Mutations in a nanobody modelled against a bacterial cyclophilin-like domain-containing protein

Target, a cyclophilin-like domain-containing protein from bacteria: MKIQLSAGQTVLTATLLDNPTSRDFMALLPLTLTLKDYARTEKISDPPRKLSTEGAPPGSNASAGDITLYAPWGNLAIFYKDFGYASGLIPLGRIDSGVDMLAHLEGDVTFERIED

Starting nanobody (VHH), numbered sequentially along the chain: EVQLVESGGGLVQPGGSLTLSCAASGFTVSSNRMAWYRQAPGKKRELVAGIRTDGGTKYADSVKGRFTISRDNAKNSVYLQMNSLRAEDTAVYYCAADVYTYGDSNDLKRYWGQGTLVTVSS

This is the structural model for those sequences.
């Protein structure tokens, strides 16, 4: 499942996993979210509705490029630096290329499906 | 040592108000995401209200307009003002903190208080 993230002239692509949470996220697209930096490791935003946590693992590790949902707060978290284990972190997918550009993005980012 | 101590729970009549307090030690509340959760008998623990480091807040739909989360940085404490209480608000309320741990690996650890019981009954 392929998506793109766009902000102005910056375009990144990502590949989503196939799980209940990622399918819920896909169902919201096209979607514009305001990304905000958190802890100098990730960009976060709240989806417009709660995503399913059915069948989710108790937690996961995150690496630079990972797209995740942090279930306790219900926020999307996109990592641009490696991170350790977080209880409640649900993997959704990965950025294919351009992770370095995420650290410098501020404001609105449009997420859309692209053809496989 | 990280600790969260809730207080202020009790019995209140429908339509009443109550203020919960959460005193934190071992970390700074203003530098971490803080939240209130509740768990009614036989139900899953649910987020009630959260406050981010920048002061932005988030509320469950069921409490919007009735509950207010706030923090007092000088007292290192977080509060939940609960107004217009209803029977369905009866639950154990938990303070929670998402504490960023910097070291050999960067971790986000979630800490819980022991909880304070709120009973809304005539």

All structures and outcomes here are computed rather than measured, and real binding may differ.

Design 1. The starting nanobody, as parent, receives p.Arg33Ser/p.Leu108Ile. Arg33 in CDR1 lies against target Tyr38, Tyr70 and Trp73 and hydrogen-bonds to Asn75, while Leu108 in CDR3 rests on target Tyr70 and Phe83. Introducing the pair is predicted to lower binding to the target. The variant cannot be placed reliably, so its contacts are unknown. Serine is probably too short to replace arginine, and isoleucine branches differently from leucine, but the two effects cannot be separated. The parent stays.

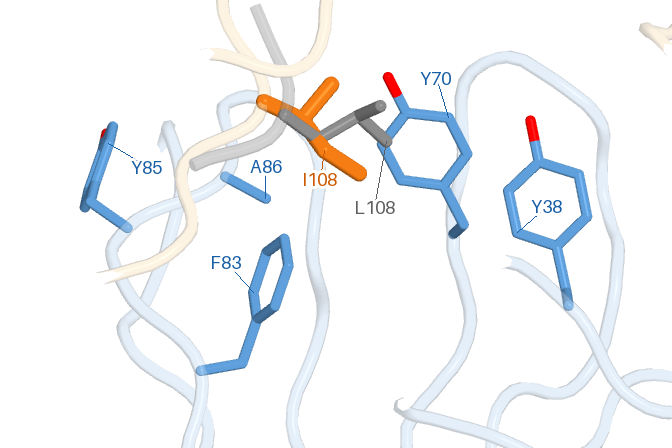
The p.Leu108Ile site, with the old side chain gray, the new one orange, and target Tyr38, Tyr70, Phe83, Tyr85 and Ala86 blue. Each close-up shows one of several predicted models, with close polar atoms joined by dashes; the discussion ignores those that don't recur across predictions.

Design 2. The mutation p.Ile51Val shortens a CDR2 residue that only grazes target Trp73. All told, the variant is expected to bind no differently from the parent. Val51 makes the same marginal contact, which suggests that the missing methyl group does little at the interface. The mutation is not carried forward.

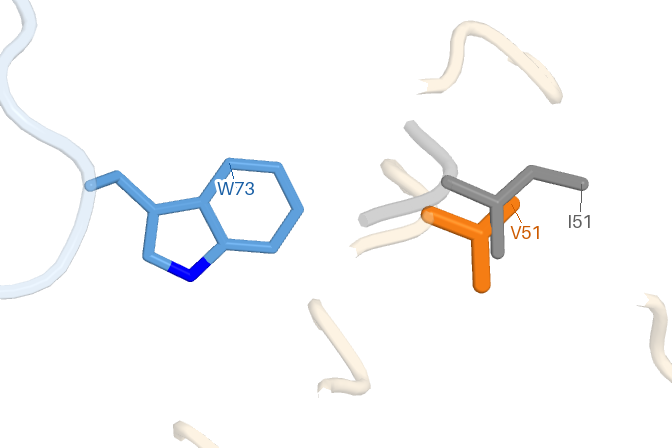
The p.Ile51Val site beside target Trp73.

Design 3. This design carries p.Arg33Pro/p.Asn106Gly. Binder Arg33 touches target Tyr38, Tyr70, Trp73 and Asn75, and Asn106 in CDR3 leans on target Phe83 while its backbone hydrogen-bonds to that of Gly84. The combination is predicted to be unfavorable for binding, and no dependable bound arrangement emerges. Proline lacks arginine's reach and glycine makes a loop more flexible, so either could contribute. Both are dropped.

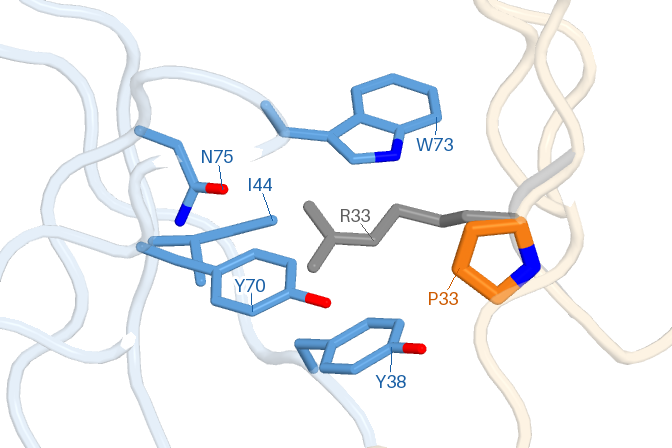
The p.Arg33Pro site, overlaid on the parent's pose, with target Tyr38, Tyr70, Trp73 and Asn75.

Design 4. In CDR3, p.Arg110Ile replaces an arginine that rests against target Pro72. As for its effect on this binder, the prediction is tighter binding. Ile110 touches both Pro72 and Ser87 of the target, and binder Leu108 gains a backbone hydrogen bond with Ser87, although the salt bridge from binder Asp54 to target Lys36 is lost. A compact hydrophobic side chain plausibly suits the proline ring better than a flexible charged one and lets the neighboring backbone settle against the target. This design becomes the parent.

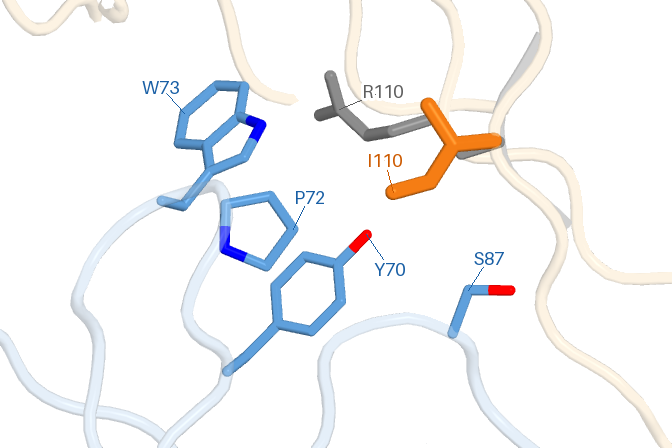
The p.Arg110Ile site with target Tyr70, Pro72, Trp73 and Ser87.

Design 5. The mutation is p.Leu108Trp. Binder Leu108 sits among target Tyr70, Phe83 and Ala86, with backbone hydrogen bonds to Tyr85 and Ser87. The binder carrying it underperforms the parent in predicted binding. Trp108 keeps the same packing partners and reaches target Glu42, but the backbone bond to Ser87 goes, and binder Tyr100 loses contact with target Tyr38 and Ala39. The bulky indole seems to fit only by disturbing the loop around it. Leu108 stays.

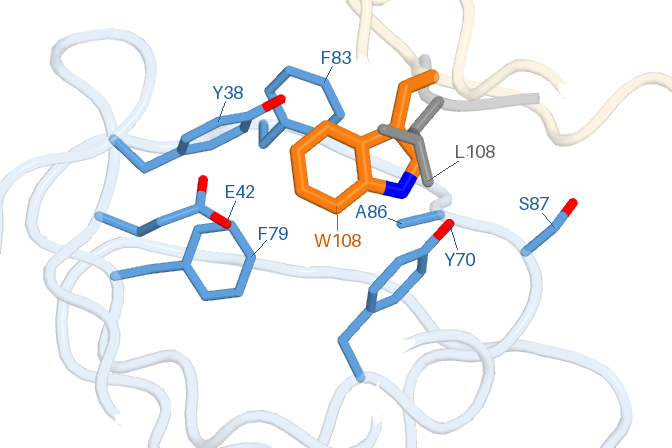
The p.Leu108Trp site with target Glu42, Tyr70, Phe83, Ala86 and Ser87.

Design 6. Here p.Tyr100Phe removes the hydroxyl from a CDR3 residue that contacts target Tyr38, Ala39 and Phe83. Introducing it is expected to leave binding intact. Phe100 touches only Phe83. Elsewhere, binder Asp107 comes against target Tyr85, and binder Asn106 no longer rests on Phe83. The hydroxyl appears dispensable, but with no gain the parent is kept.

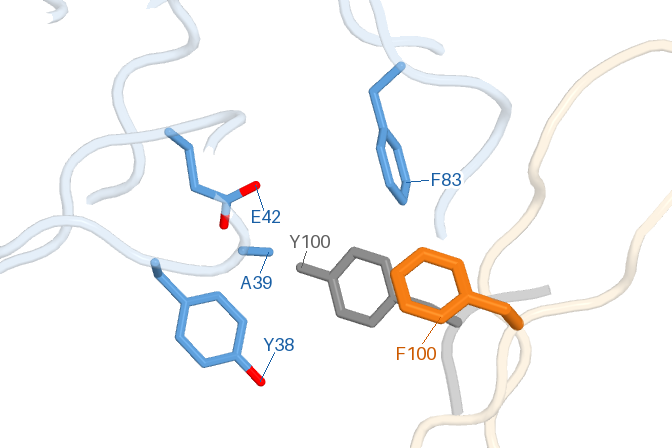
The p.Tyr100Phe site with target Tyr38, Ala39, Glu42 and Phe83.

Design 7. In CDR2, p.Gly50Trp puts an indole where glycine just brushes target Trp73. All told, the variant is predicted to bind far more weakly. The modelling finds no trustworthy placement for it. Binder Arg33, Arg52 and Lys58 already surround target Trp73, so a large ring here probably crowds the space that the target's tryptophan needs. Gly50 stays.

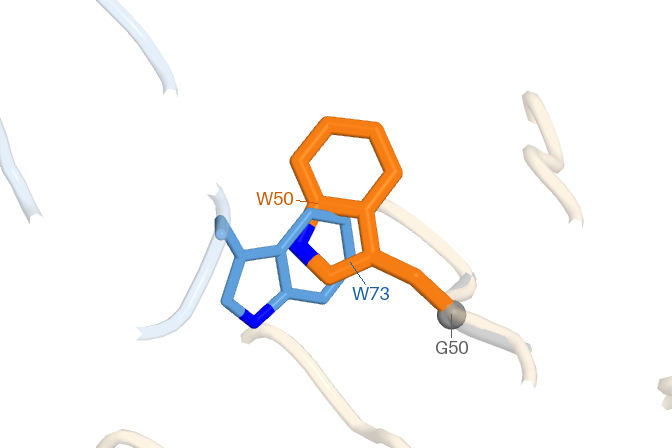
The p.Gly50Trp site, overlaid on the parent's pose, with target Trp73.

Design 8. The mutations are p.Arg52Lys/p.Tyr100Phe. Arg52 in CDR2 forms a salt bridge with target Asp46 and lies against Trp73, while binder Tyr100 meets target Tyr38, Ala39 and Phe83. The pair is computed to be strongly unfavorable for binding, leaving the bound geometry uncertain. Because p.Tyr100Phe alone is neutral on this parent, p.Arg52Lys is the likely cause, though a joint effect is possible. Lysine keeps the charge but lacks the flat guanidinium group, which may matter beside an indole. Neither mutation is kept.

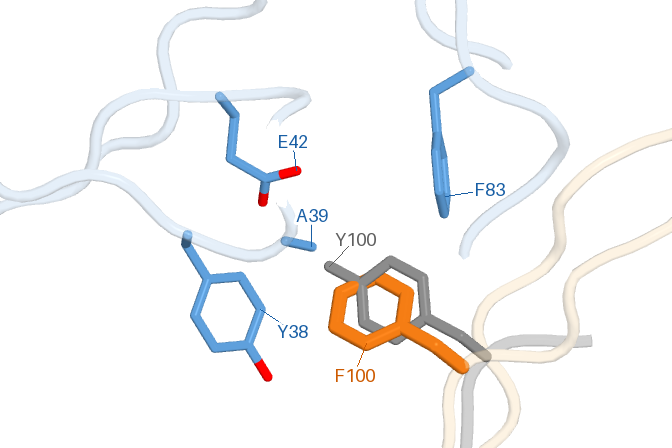
The p.Tyr100Phe site of the double mutant, with target Tyr38, Ala39, Glu42 and Phe83.

Design 9. This design carries p.Lys58Gln/p.Asn106Asp. Lys58 in CDR2 pairs with the charge of target Asp46, lies along Trp73 and hydrogen-bonds to its backbone. Binder Asn106 contacts target Phe83 and Gly84. Status of the pair: predicted affinity greatly diminished versus the parent. There is no reliable complex to inspect. Glutamine cannot form the salt bridge, and aspartate brings a negative charge beside an aromatic ring, but neither is tested alone. The parent stands.

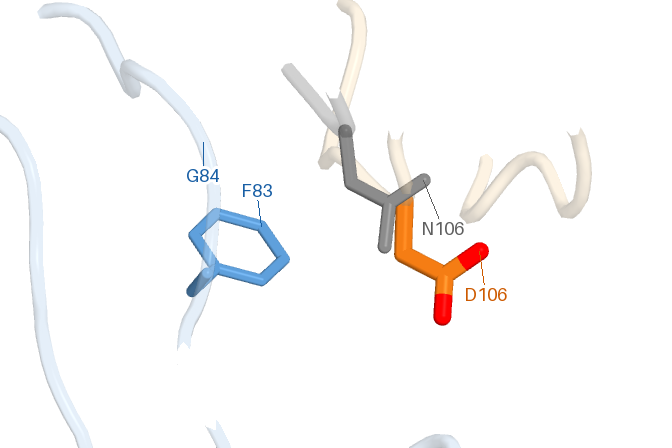
The p.Asn106Asp site with target Phe83 and Gly84.

Design 10. With p.Arg33Ser/p.Gly50Ala, one binder residue shrinks and another grows. In this parent, Arg33 contacts target Tyr38, Trp73 and Asn75, and Gly50 lies at the edge of Trp73. As for the pair's effect, the binder is expected to hold the target far more loosely. Its position on the target is unresolved. Losing the arginine and pushing a methyl group toward Trp73 could each be costly, and their shares are unknown. Both mutations are set aside.

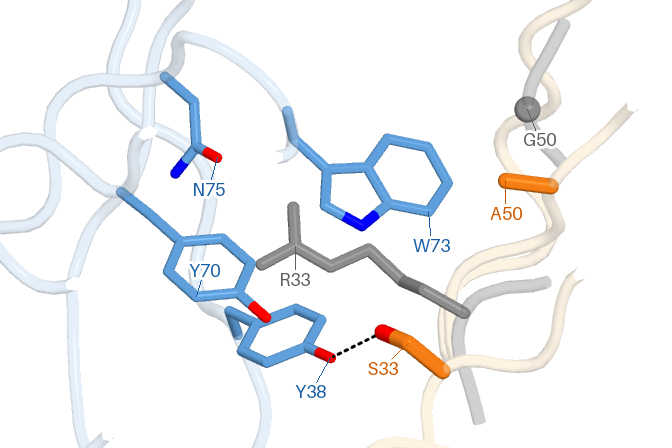
The p.Arg33Ser/p.Gly50Ala sites with target Tyr38, Tyr70, Trp73 and Asn75.

Design 11. The single mutation p.Arg33Tyr replaces the binder arginine that spans target Tyr38 and Trp73 and hydrogen-bonds to Asn75. The binder carrying it falls far below the parent in modelled binding, with no convincing docked arrangement. An aromatic neighborhood does not necessarily welcome another ring: rigid tyrosine probably cannot reproduce arginine's combination of reach, positive charge and hydrogen-bond donors. Arg33 stays.

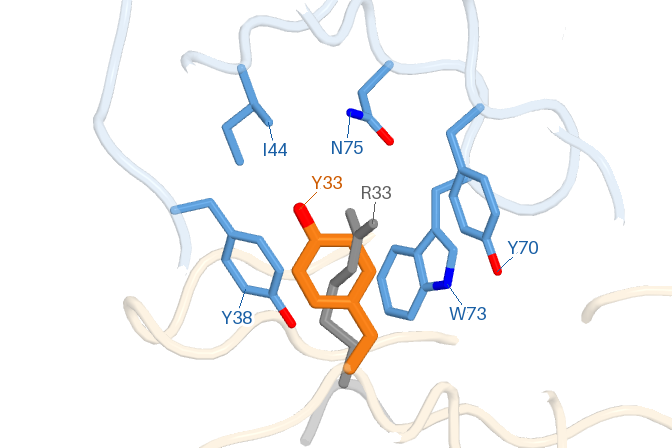
The p.Arg33Tyr site with target Tyr38, Ile44, Tyr70, Trp73 and Asn75.

Design 12. In CDR3, p.Asn106Ala removes the amide from a residue that touches target Phe83 and pairs its backbone with Gly84. Introducing it is predicted to leave binding about where it is. Ala106 preserves both interactions, so the amide seems unnecessary for them in this parent. The mutation is not adopted.

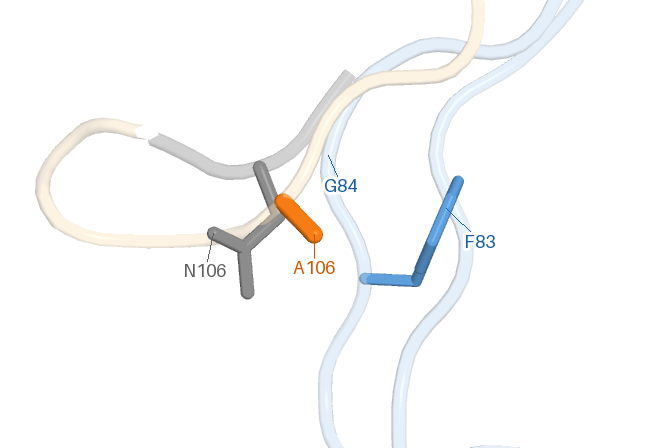
The p.Asn106Ala site with target Phe83 and Gly84.

Design 13. Both mutations in p.Asp98Trp/p.Tyr100Asn fall in CDR3. Asp98 sits against target Tyr70 and hydrogen-bonds to it and to Trp73, while Tyr100 touches target Tyr38, Ala39 and Phe83. The combination is predicted to be highly unfavorable for binding, and its contacts cannot be assigned with confidence. Replacing a small hydrogen-bond acceptor with an indole could disrupt the fit at Tyr70, but the polar Asn100 may also contribute. The parent is unchanged.

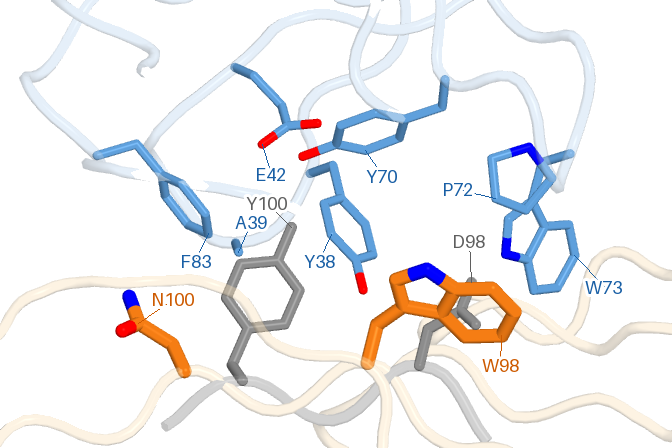
The p.Asp98Trp/p.Tyr100Asn sites with target Tyr38, Ala39, Tyr70, Trp73 and Phe83.

Design 14. The mutation p.Asn106Thr alters the binder residue that rests on target Phe83 and bonds to the Gly84 backbone. Status of p.Asn106Thr: computed affinity improved over the parent. Thr106 makes the same contacts, so they do not explain the gain. Unlike asparagine or alanine, threonine branches at its beta carbon and might steady the loop. This design becomes the parent, carrying Thr106 and Ile110.

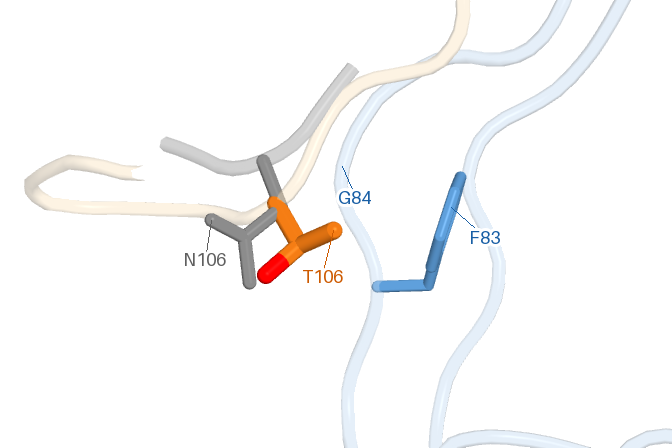
The p.Asn106Thr site with target Phe83 and Gly84.

Design 15. Here p.Asp107Thr changes a CDR3 residue that touches target Gly84 and hydrogen-bonds to the backbone of Tyr85. As for its effect, the variant is expected to bind much like the parent. Thr107 stays against Gly84 but loses the hydrogen bond, suggesting that neither this bond nor the charge adds much. The parent keeps Asp107.

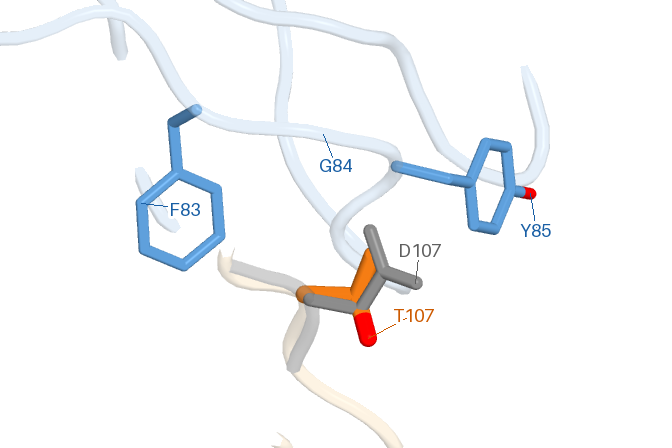
The p.Asp107Thr site with target Phe83, Gly84 and Tyr85.

Design 16. The mutation p.Arg33Pro now appears alone. In this parent, binder Arg33 hydrogen-bonds to target Tyr38 and Asn75 and lies against Tyr38 and Trp73. The binder carrying proline greatly underperforms the parent in predicted binding and has no well-defined place on the target. Proline may distort CDR1, but since every variant lacking Arg33 fares worse, loss of the arginine's interactions is the simpler inference. The mutation is dropped.

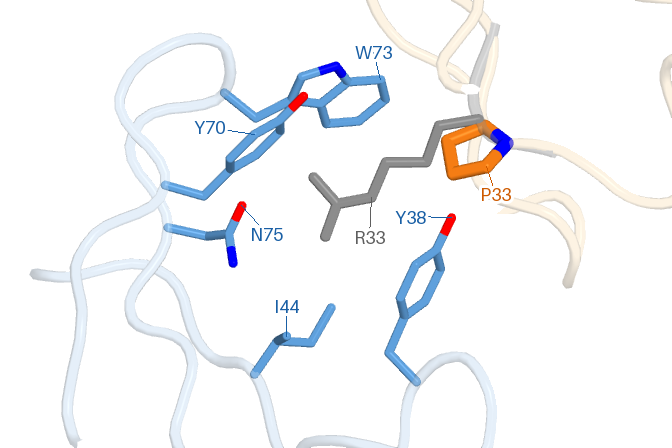
The p.Arg33Pro site, overlaid on the parent's pose, with target Tyr38, Ile44, Tyr70, Trp73 and Asn75.

Design 17. With p.Tyr100Val, a small branched side chain replaces a binder tyrosine that touches target Tyr38, Ala39 and Phe83 and here hydrogen-bonds to Glu42. Introducing it is predicted to leave binding intact. Val100 has no persistent target contact, and binder Arg33 loses its hydrogen bond to target Tyr38. Despite its many neighbors, the tyrosine apparently brings little net benefit. The parent stays.

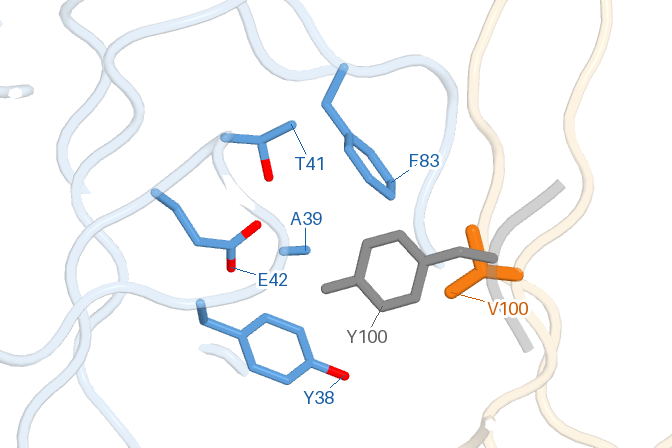
The p.Tyr100Val site with target Tyr38, Ala39, Thr41, Glu42 and Phe83.

Design 18. This design carries p.Tyr100Ile/p.Thr106Asn. Binder Tyr100 contacts target Tyr38, Ala39, Glu42 and Phe83, and binder Thr106 touches Phe83 and bonds to the Gly84 backbone. All told, the variant is predicted to bind far more strongly. Ile100 and Asn106 both rest on Phe83. Asn106 now pairs its backbone with target Phe83 and Tyr85, and its side chain also bonds to the Phe83 backbone. Binder Leu47 meets target Trp73, while binder Asp107 loses its bond to Tyr85. The variant differs from the lower-ranked design 4 only by p.Tyr100Ile, which points to isoleucine as the source of the gain when Asn106 is present. It may reach Phe83 where valine cannot, while leaving the loop more room than an aromatic ring does. Both mutations are kept.

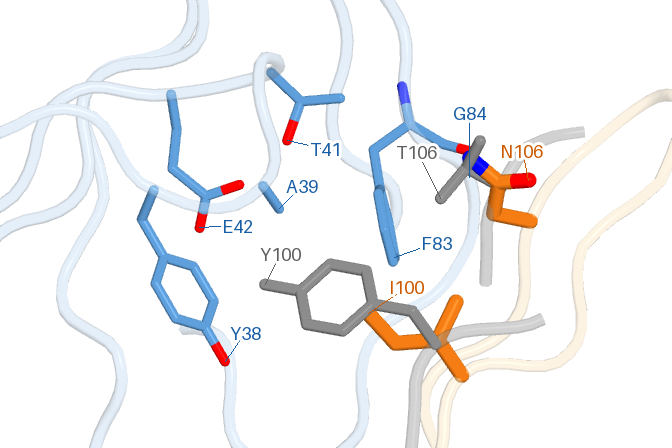
The p.Tyr100Ile/p.Thr106Asn sites with target Tyr38, Ala39, Glu42, Phe83 and Gly84.

Design 18 is the best overall. It differs from the start by p.Tyr100Ile/p.Arg110Ile, ranks far above it in predicted binding, and has a confidently modelled interface.

Its sequence: EVQLVESGGGLVQPGGSLTLSCAASGFTVSSNRMAWYRQAPGKKRELVAGIRTDGGTKYADSVKGRFTISRDNAKNSVYLQMNSLRAEDTAVYYCAADVITYGDSNDLKIYWGQGTLVTVSS

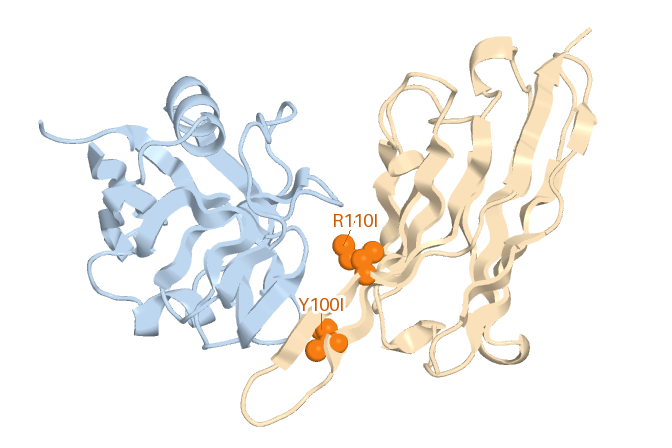
The whole complex, with the target pale blue, the binder pale orange, and the changed side chains Ile100 and Ile110 as orange spheres.

The predictions favor a binder that surrounds target Trp73, here with Arg33, Ala35, Leu47, Arg52 and Lys58. Arginine at 33, which also hydrogen-bonds to target Tyr38 and Asn75, has the clearest support. Arginine at 52 seems preferable to lysine, perhaps for its shape, since in the best design it keeps the Trp73 contact but has no salt bridge and sits near the like charge of target Lys36. Binder Lys58, paired with target Asp46, and binder Asp98, bonded to target Tyr70, look worth keeping, though the evidence comes from double mutants. Binder Tyr37 and Asp54 add polar contacts whose value is untested.

Along target Phe83 to Ser87, the predictions favor CDR3 backbone hydrogen bonds supported by medium-sized aliphatic side chains: Ile100 on target Phe83, Leu108 among target Tyr70, Phe83 and Ala86, and Ile110 on target Pro72 and Ser87. Binder position 106 accepts alanine, threonine or asparagine, with threonine preferred alongside Tyr100 and only asparagine tried alongside Ile100. Positions 51 and 107 tolerate the modest changes tried. The predictions argue against replacing Arg33, placing tryptophan at binder position 50 or 108, or assuming that a side chain with more contacts will bind better.